Side-chain preferences of a minibinder against a ketosteroid isomerase homolog

The target is a ketosteroid isomerase homolog from Catalinimonas alkaloidigena. The site combines strands, loops and a helix, and a 63-residue helical minibinder meets it mainly through its second helix. All structures and outcomes described here are computed, and none has been measured.

Target sequence: MMELTKKQVVAAEEALIAAMRRNDAEALDPMLHDALIFHTPDGQRVTKAMDLDAHRSGGMVVHTFEVRERHVEIVGDTAVLSFHLNGSASVFGQPMDGQFRYLRVWKWLDRRLQVIGGSFIRIE

Starting binder: MSLEELIRATEEHIRALRRAMFKYARRVRETGSEADRFTLFKLMLKYFMARHHLRRLRAEAAQ

Predicted starting complex, target first:
């Protein structure tokens, strides 16, 4: 039996971040599970369709996504990631900056890693 | 509320969110306030969600 490794999870996470920076909804689609639940700091539930729509909007320009303090815990076919993100973007011409603590959950499904859930909170 | 009325209400809500985003972008430039930055971030999230909702309503109306 093949076991999920931290190296595989880190590679998937890095590919996800790169696709997000490019707003590449086509690349993101197979990385996101259809039933994905993601929570924002203001308590909104974001679905896969909402997330892809935001990237397809043409309104987001990412300037920096600096990840640090990344921790990976593997539980069977599931990986739980925690990391700090220092992000800078422009949204429809408006600057957006923030520091956040992310929780992201990956699961090995259908012969690939897929995001099934996550959240992020604002750090002061 | 009819589907057409809901579409119009959502369009007006989106316009209000855009106005609020421009207002808070100006406040952030002028003050550098962390509270204002977070308010702007929250408005942006609401704006994306409202645009998604409107897209779904319009698709429903086209059926």
């Amino acid at each position: 039996m093949m076991e999920l490794t931290k190296k595989q999870v880190v590679a998937a996470e890095e590919a996800l971040i790169a696709a997000m920076r490019r707003n590449d909804a086509e690349a993101l689609d197979p990385m996101l599970h259809d039933a994905l639940i993601f929570h924002t700091p203001d308590g909104q539930r974001v679905t896969k369709a909402m997330d892809l729509d935001a990237h397809r909007s043409g309104g987001m320009v990412v300037h920096t996504f600096e990840v640090r303090e990344r921790h990976v815990e593997i539980v069977g076919d599931t990986a739980v990631l925690s990391f700090h993100l220092n992000g800078s973007a422009s949204v429809f011409g408006q600057p957006m900056d923030g520091q956040f603590r992310y929780l992201r959950v990956w699961k090995w499904l259908d012969r690939r890693l897929q995001v099934i859930g996550g959240s992020f909170i604002r750090i002061e | 509320m009819s589907l057409e009325e809901l579409i119009r209400a959502t369009e007006e809500h989106i316009r209000a969110l855009r106005r609020a985003m421009f207002k808070y972008a100006r406040r952030v430039r002028e003050t550098g306030s962390e509270a204002d930055r977070f308010t702007l971030f929250k408005l942006m999230l609401k704006y994306f969600m409202a645009r998604h909702h409107l897209r779904r309503l319009r698709a429903e109306a086209a059926q």

Each trial mutates the incumbent, the best design so far, and is compared with it. Mutated residues belong to the binder, and the residues they contact belong to the target.

Trial 1 introduces p.Leu40Trp/p.Phe41Tyr/p.Lys42Arg. Leu40 rests on target Met96, Phe41 on Pro41, Met96, Phe100 and Phe120, and Lys42 on Asp42. Predicted affinity decreases, and no reliable binding mode emerges. The added hydroxyl at 41 may suit its nonpolar surroundings poorly, although either of the other enlargements could be responsible.

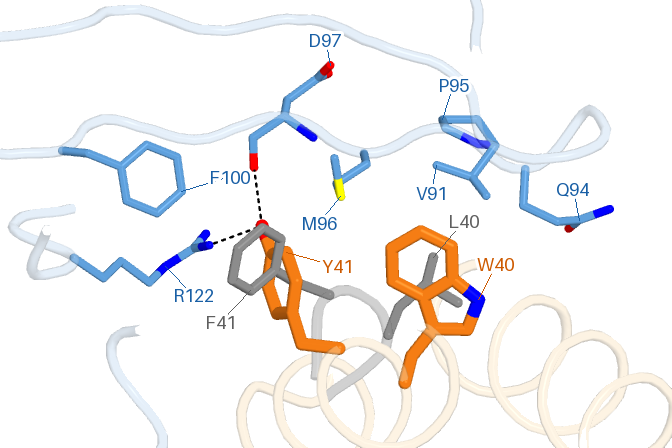
Binder p.Phe41Tyr/p.Leu40Trp near target Met96 and Phe100, with old side chains gray, new ones orange and target residues blue. Only one of the repeated predictions is pictured each time, with dashes for its possible hydrogen bonds; a bond that most other predictions lack is treated as absent in the text.

Trial 2, p.Leu40Val/p.Leu45Ile, replaces leucines lying against target Met96 and Thr40, respectively. The modelled interface improves, and both mutations are kept. Val40 retains Met96 and Ile45 reaches Gln44 as well as Thr40, though binder Phe48 loses Phe92. The branched isoleucine may fit this strand surface better.

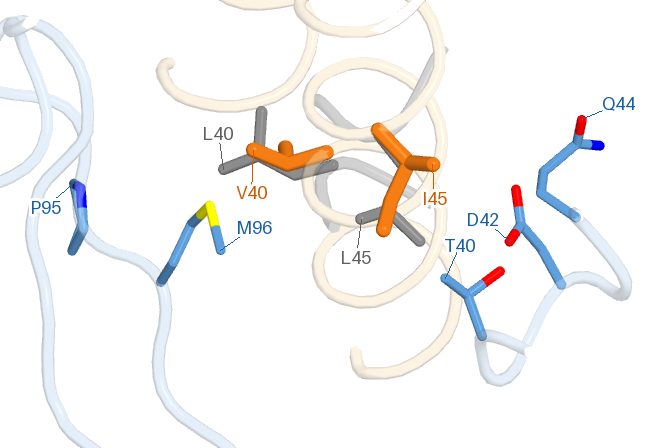
Binder p.Leu45Ile/p.Leu40Val with target Thr40, Gln44 and Met96.

In trial 3, p.Phe22Leu/p.Ala25Arg/p.Phe38Tyr alters both helices. Phe22 touches target Phe92 and Gln94, Ala25 touches Gln94, and Phe38 meets Pro41 and Arg122. Predicted affinity decreases sharply, leaving the binder's placement uncertain. A long arginine might crowd Gln94, but no contacts are available to confirm this.

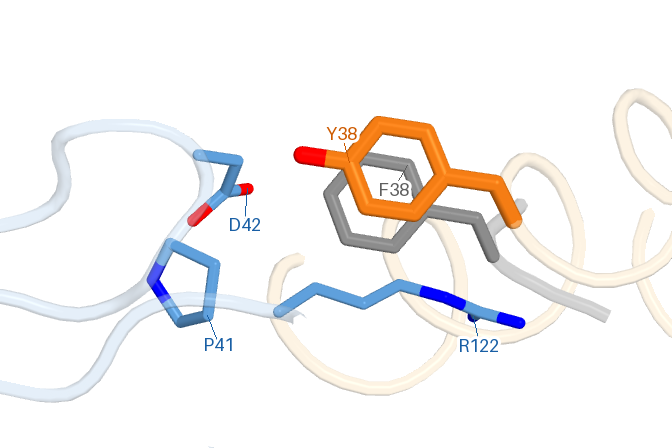
Binder p.Phe38Tyr beside target Pro41 and Arg122.

Trial 4 applies p.Lys42Gln/p.Ile45Ala where Lys42 adjoins target Asp42 and Ile45 covers Thr40 and Gln44. The modelled interface deteriorates greatly, with no dependable pose. Losing a positive charge beside the aspartate and shrinking a packing side chain are both plausible causes.

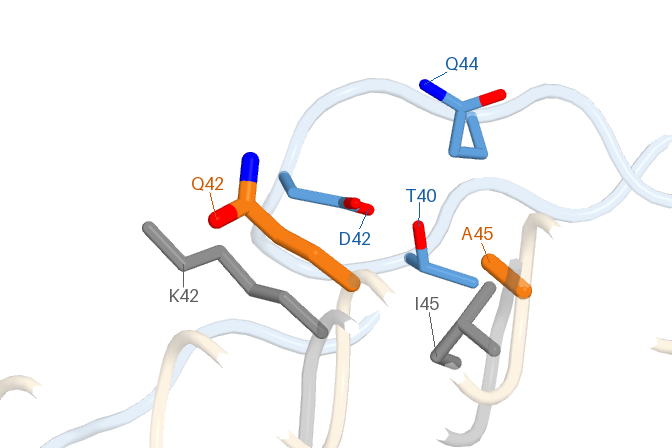
Binder p.Ile45Ala/p.Lys42Gln facing target Thr40, Asp42 and Gln44.

Trial 5 exchanges phenylalanines through p.Phe38Leu/p.Phe41Leu/p.Phe48Ile. Phe38 contacts target Pro41 and Arg122; Phe41 contacts Pro41, Phe100 and Phe120; Phe48 contacts Ala54, Ser57 and Val91. Predicted affinity decreases, and the complex cannot be modelled confidently. Leucine may fill the aromatic pocket around position 41 less completely than a ring.

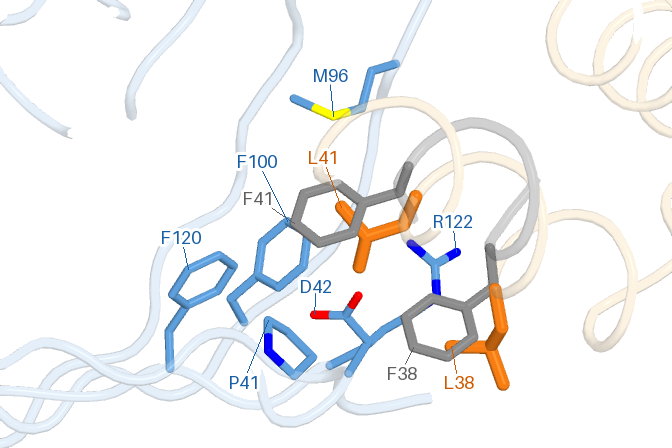
Binder p.Phe41Leu/p.Phe38Leu among target Pro41, Phe100, Phe120 and Arg122.

Trial 6, p.Met44Ala/p.Phe48Leu, shortens Met44, which lies on target Val91 and Met96, and Phe48, which lies on Ala54, Ser57 and Val91. Predicted affinity increases, making this the incumbent. Ala44 keeps both partners, while Leu48 sits among Ala54, Met60 and Val91. Binder Met21 gains Gln94 and binder Arg51 gains Phe92, although Ala25 and Ile45 of the binder lose contacts. Less bulk may let the helix settle more comfortably.

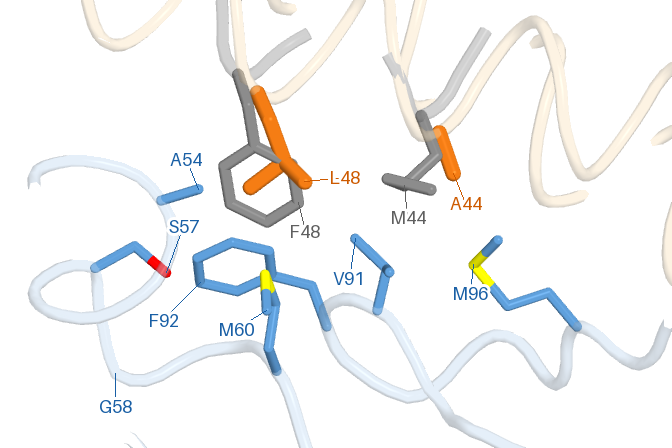
Binder p.Phe48Leu/p.Met44Ala with target Ala54, Met60, Val91 and Met96.

Trial 7 tests p.Phe22Arg/p.Lys42Met/p.His52Arg. Phe22 touches target Gln94, Lys42 touches Asp42, and His52 leans on Ala49, Met50 and Asp53, hydrogen-bonding to the last. A large decrease in predicted affinity follows, without a trustworthy pose. The charge facing Asp42 is again removed, but either arginine could also contribute.

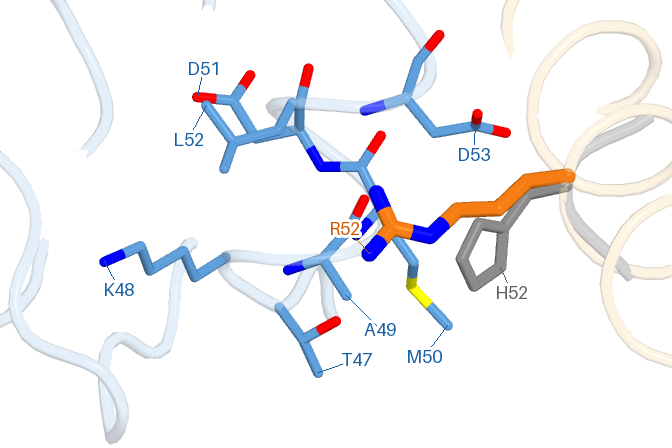
Binder p.His52Arg, laid onto the earlier pose, near target Ala49, Met50 and Asp53.

Trial 8 combines p.Val40Leu/p.Met49Tyr/p.His52Val. Val40 only grazes target Pro95, Met49 lies on Gln44 and Met50, and His52 holds its hydrogen bond to Asp53. The modelled interface improves, and all three are carried forward. The restored Leu40 meets Gln94, Tyr49 spans Val46, Met50 and Ala54, and Val52 nestles against Asp53 and Ala54. Binder Lys46 also gains a hydrogen bond to the backbone of Asp42. Broader nonpolar packing appears to outweigh the histidine's lost bond.

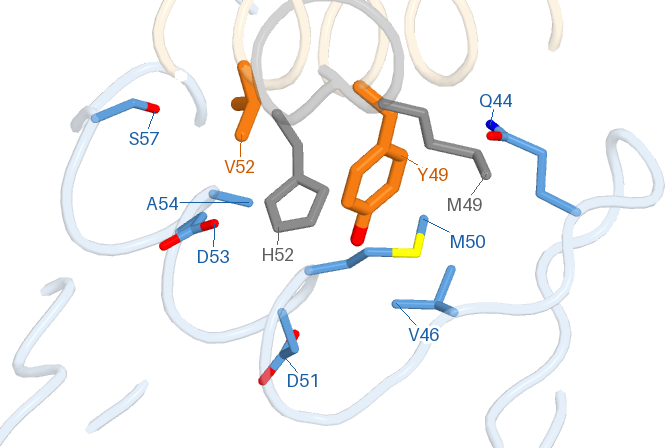
Binder p.Met49Tyr/p.His52Val against target Val46, Met50, Asp53 and Ala54.

In trial 9, p.Glu34Asp/p.Ile45Gln changes Glu34, which makes a backbone hydrogen bond with target Arg122, and Ile45, which rests on Thr40 and Asp42. Predicted affinity decreases steeply, and no convincing arrangement is found. Burying a polar amide at 45 is probably costly, and the shorter acid may reach Arg122 less easily.

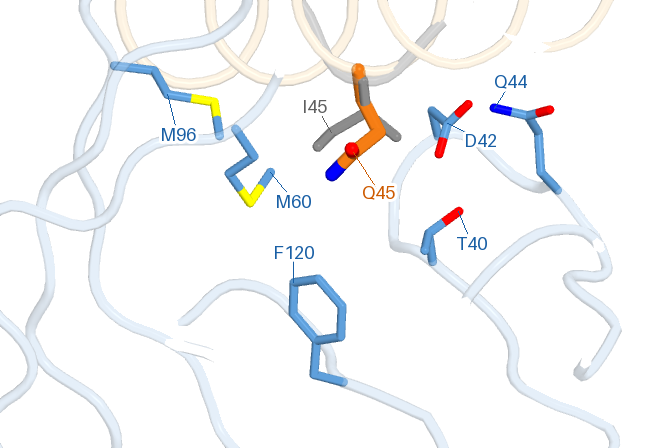
Binder p.Ile45Gln, laid onto the earlier pose, near target Thr40 and Asp42.

Trial 10, p.Ile45Asn/p.Val52His, replaces the same isoleucine along with the valine on target Asp53 and Ala54. The modelled interface deteriorates markedly. His52 recovers its hydrogen bond to Asp53, but Asn45 merely brushes Asp42 and Gln44. Binder Lys46 loses its backbone bond and packing with Asp42, and binder Tyr49 leaves Ala54. Together with trials 4 and 9, this suggests that position 45 needs hydrophobic bulk.

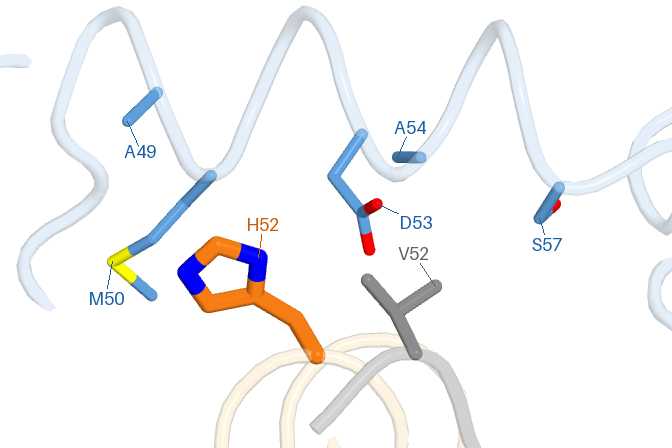
Binder p.Val52His beside target Met50, Asp53 and Ala54.

Trial 11 makes p.Glu34Gln/p.Lys46His/p.Leu48Tyr. Glu34 bonds to target Arg122, Lys46 forms a salt bridge and a hydrogen bond with Asp42, and Leu48 is surrounded by Ala54, Gly59, Met60, Val91 and Phe92. Predicted affinity decreases greatly, and the pose becomes unreliable. The mutations weaken charge complementarity while putting a large, polar-tipped ring into a mostly nonpolar pocket, and either effect might suffice.

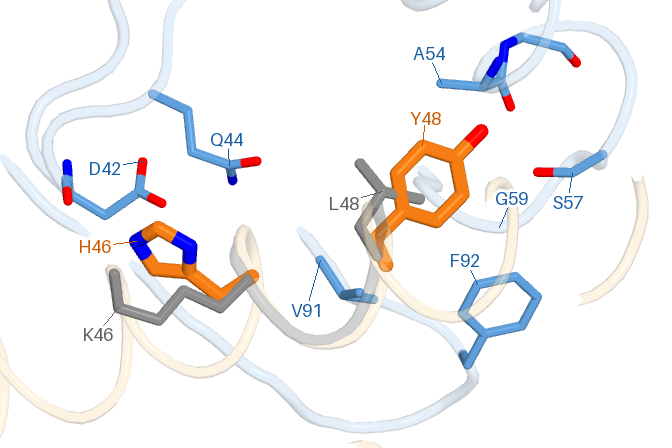
Binder p.Leu48Tyr/p.Lys46His, laid onto the earlier pose, with target Asp42, Ala54, Val91 and Phe92.

Trial 12 introduces p.Arg18Glu/p.Phe38Asn/p.His53Glu. Only Phe38 has steady partners, target Pro41 and Arg122. Predicted affinity increases, and the variant becomes the incumbent. Neither glutamate engages the target, and Asn38 scarcely reaches Arg122. Within the binder's second helix, Phe41 gains target Arg122, Ala44 trades Val91 for Met96, and Ile45 gains Pro41, while Glu34 loses its backbone bond and Leu48 loses Met60. These mixed shifts do not clearly explain the gain, but they show that a ring at 38 is dispensable.

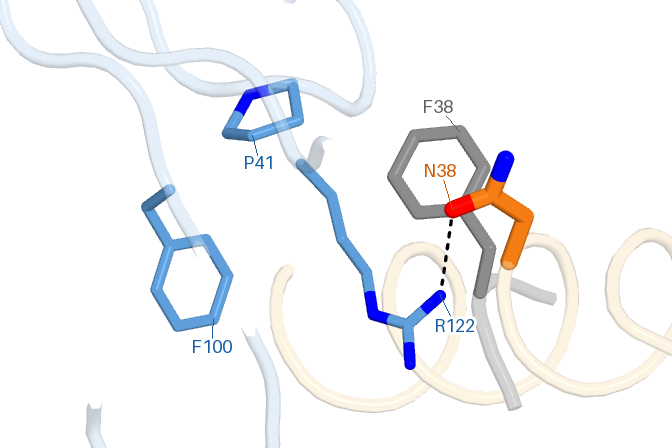
Binder p.Phe38Asn near target Pro41 and Arg122.

Trial 13, p.Leu40Met/p.Ala44Pro/p.Arg51Ser, concerns residues touching target Gln94, Met96 and Phe92, respectively. The modelled interface deteriorates. Pro44 contacts Val91, Gln94 and Met96, and Ser51 keeps Phe92, but Met40 hardly meets Gln94. Binder Glu34 loses its salt bridge to Arg122, and binder Phe41 loses Phe120. Proline lacks the backbone hydrogen a helix needs, so it may distort the binder despite its extra contacts.

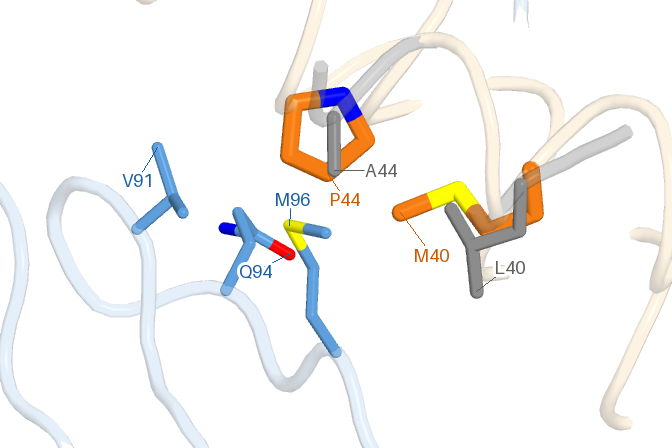
Binder p.Ala44Pro/p.Leu40Met with target Val91, Gln94 and Met96.

Trial 14 applies p.Ala9Phe/p.Lys42Glu/p.Tyr49Gln. Ala9 has no steady partner, Lys42 lies on target Pro41 and Asp42, and Tyr49 covers Gln44, Val46, Met50 and Ala54. Predicted affinity decreases substantially, and the binder shifts. Phe9 stays clear of the target, Glu42 brings a negative charge close to Asp42, and Gln49 retains only Met50. Binder Arg51 gains a salt bridge to Asp53 as Glu34 loses its own to Arg122. Repulsion and reduced packing are likely contributors.

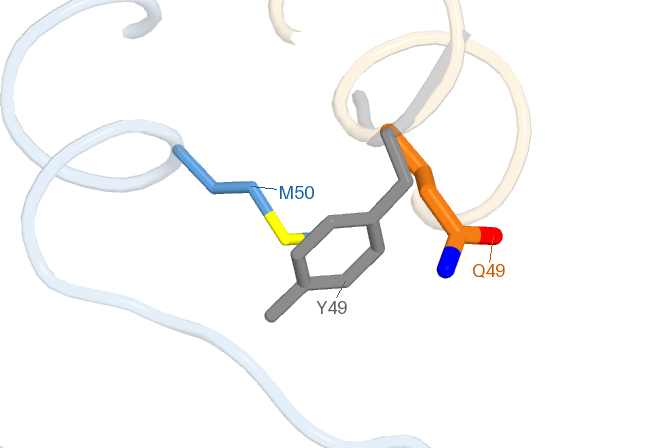
Binder p.Tyr49Gln beside target Met50, with the old binder laid onto the new pose.

In trial 15, p.Leu6Gln/p.Phe22Glu/p.Arg55Ile changes Leu6 and Phe22, neither now in steady contact, and Arg55, which touches target Ser57. The modelled interface improves, and the mutations are retained. Gln6 and Glu22 make no lasting contact, whereas Ile55 adds Phe92 to Ser57. Binder Leu48 regains Met60, though Tyr49 loses Ala54. Isoleucine plausibly extends the nonpolar packing around Phe92, but the other mutations may share the credit.

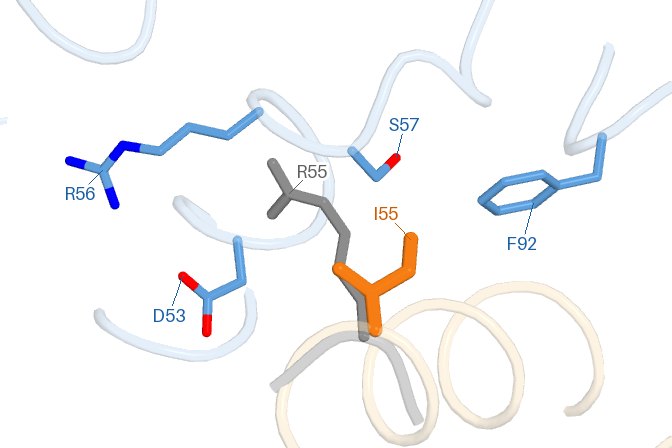
Binder p.Arg55Ile with target Ser57 and Phe92.

Trial 16 tests p.Asn38His/p.Lys42Gln/p.Tyr49Ser. Asn38 skims target Arg122, Lys42 rests on Pro41 and Asp42, and Tyr49 on Gln44, Val46 and Met50. The result is a large decrease in predicted affinity. His38 remains marginal, Gln42 hydrogen-bonds to the Pro41 backbone, and Ser49 hydrogen-bonds to Gln44, while binder Ile45 loses Met96. The new bonds apparently cannot compensate for the missing charge and ring.

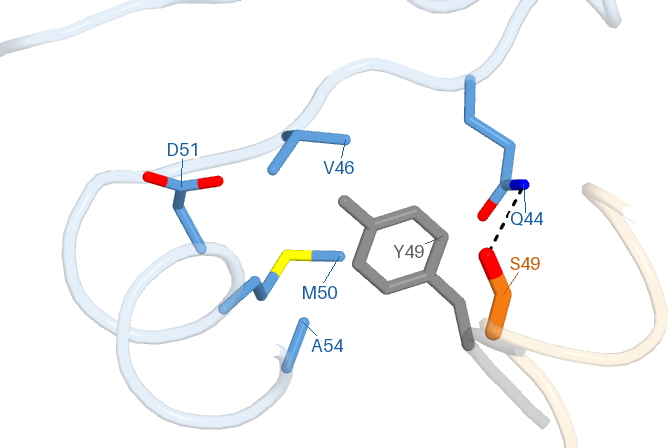
Binder p.Tyr49Ser near target Gln44, Val46 and Met50.

Trial 17 makes p.Ala44Phe/p.Lys46Ser/p.Val52Arg. Ala44 touches target Met96, Lys46 is salt-bridged to Asp42, and Val52 meets Asp53 and Ala54. The modelled interface deteriorates severely, and the binder adopts a different pose. Phe44 occupies the Ala54, Val91 and Phe92 region previously held by binder Leu48, Ser46 disengages, and Arg52 forms a salt bridge with Asp53. The ring at 44 may be too large for the earlier arrangement.

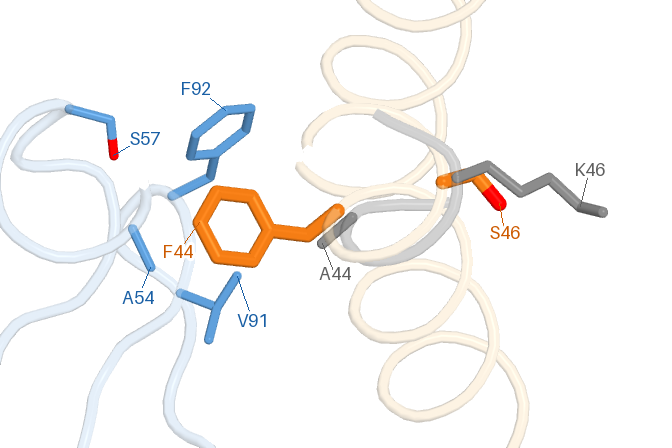
Binder p.Ala44Phe/p.Lys46Ser with target Ala54, Val91 and Phe92, the old binder laid onto the new pose.

The best design overall comes from trial 15 and accumulates the changes of trials 2, 6, 8, 12 and 15, with position 40 back at leucine. Its interface is confidently modelled, and its predicted affinity is far higher than at the start.

Final binder: MSLEEQIRATEEHIRALERAMEKYARRVRETGSEADRNTLFKLAIKYLYARVELIRLRAEAAQ

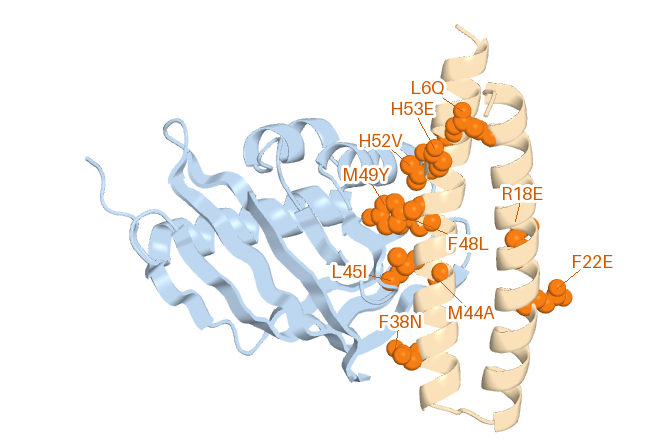
The final complex, with the target pale blue, the binder pale orange and side chains that differ from the start as orange spheres.

Because every trial combines mutations, preferences at single positions remain inferences. The predictions favor a hydrophobic stripe along the binder's second helix: phenylalanine at 41 against target Pro41, Met96, Phe100 and Phe120; isoleucine at 45 over Thr40 and Pro41; and leucine at 48 among Ala54, Met60, Val91 and Phe92. Flanking these, they favor a small alanine at 44, a broad tyrosine at 49 over Val46 and Met50, and compact aliphatic residues at 52 and 55. They also favor complementary charges, with binder Lys42 and Lys46 beside target Asp42 and binder Glu34 opposite Arg122. The modelled results argue against replacing those charges, against small or polar residues at 45 and 49, against proline or a ring at 44, and against trading nonpolar packing for an isolated hydrogen bond or salt bridge.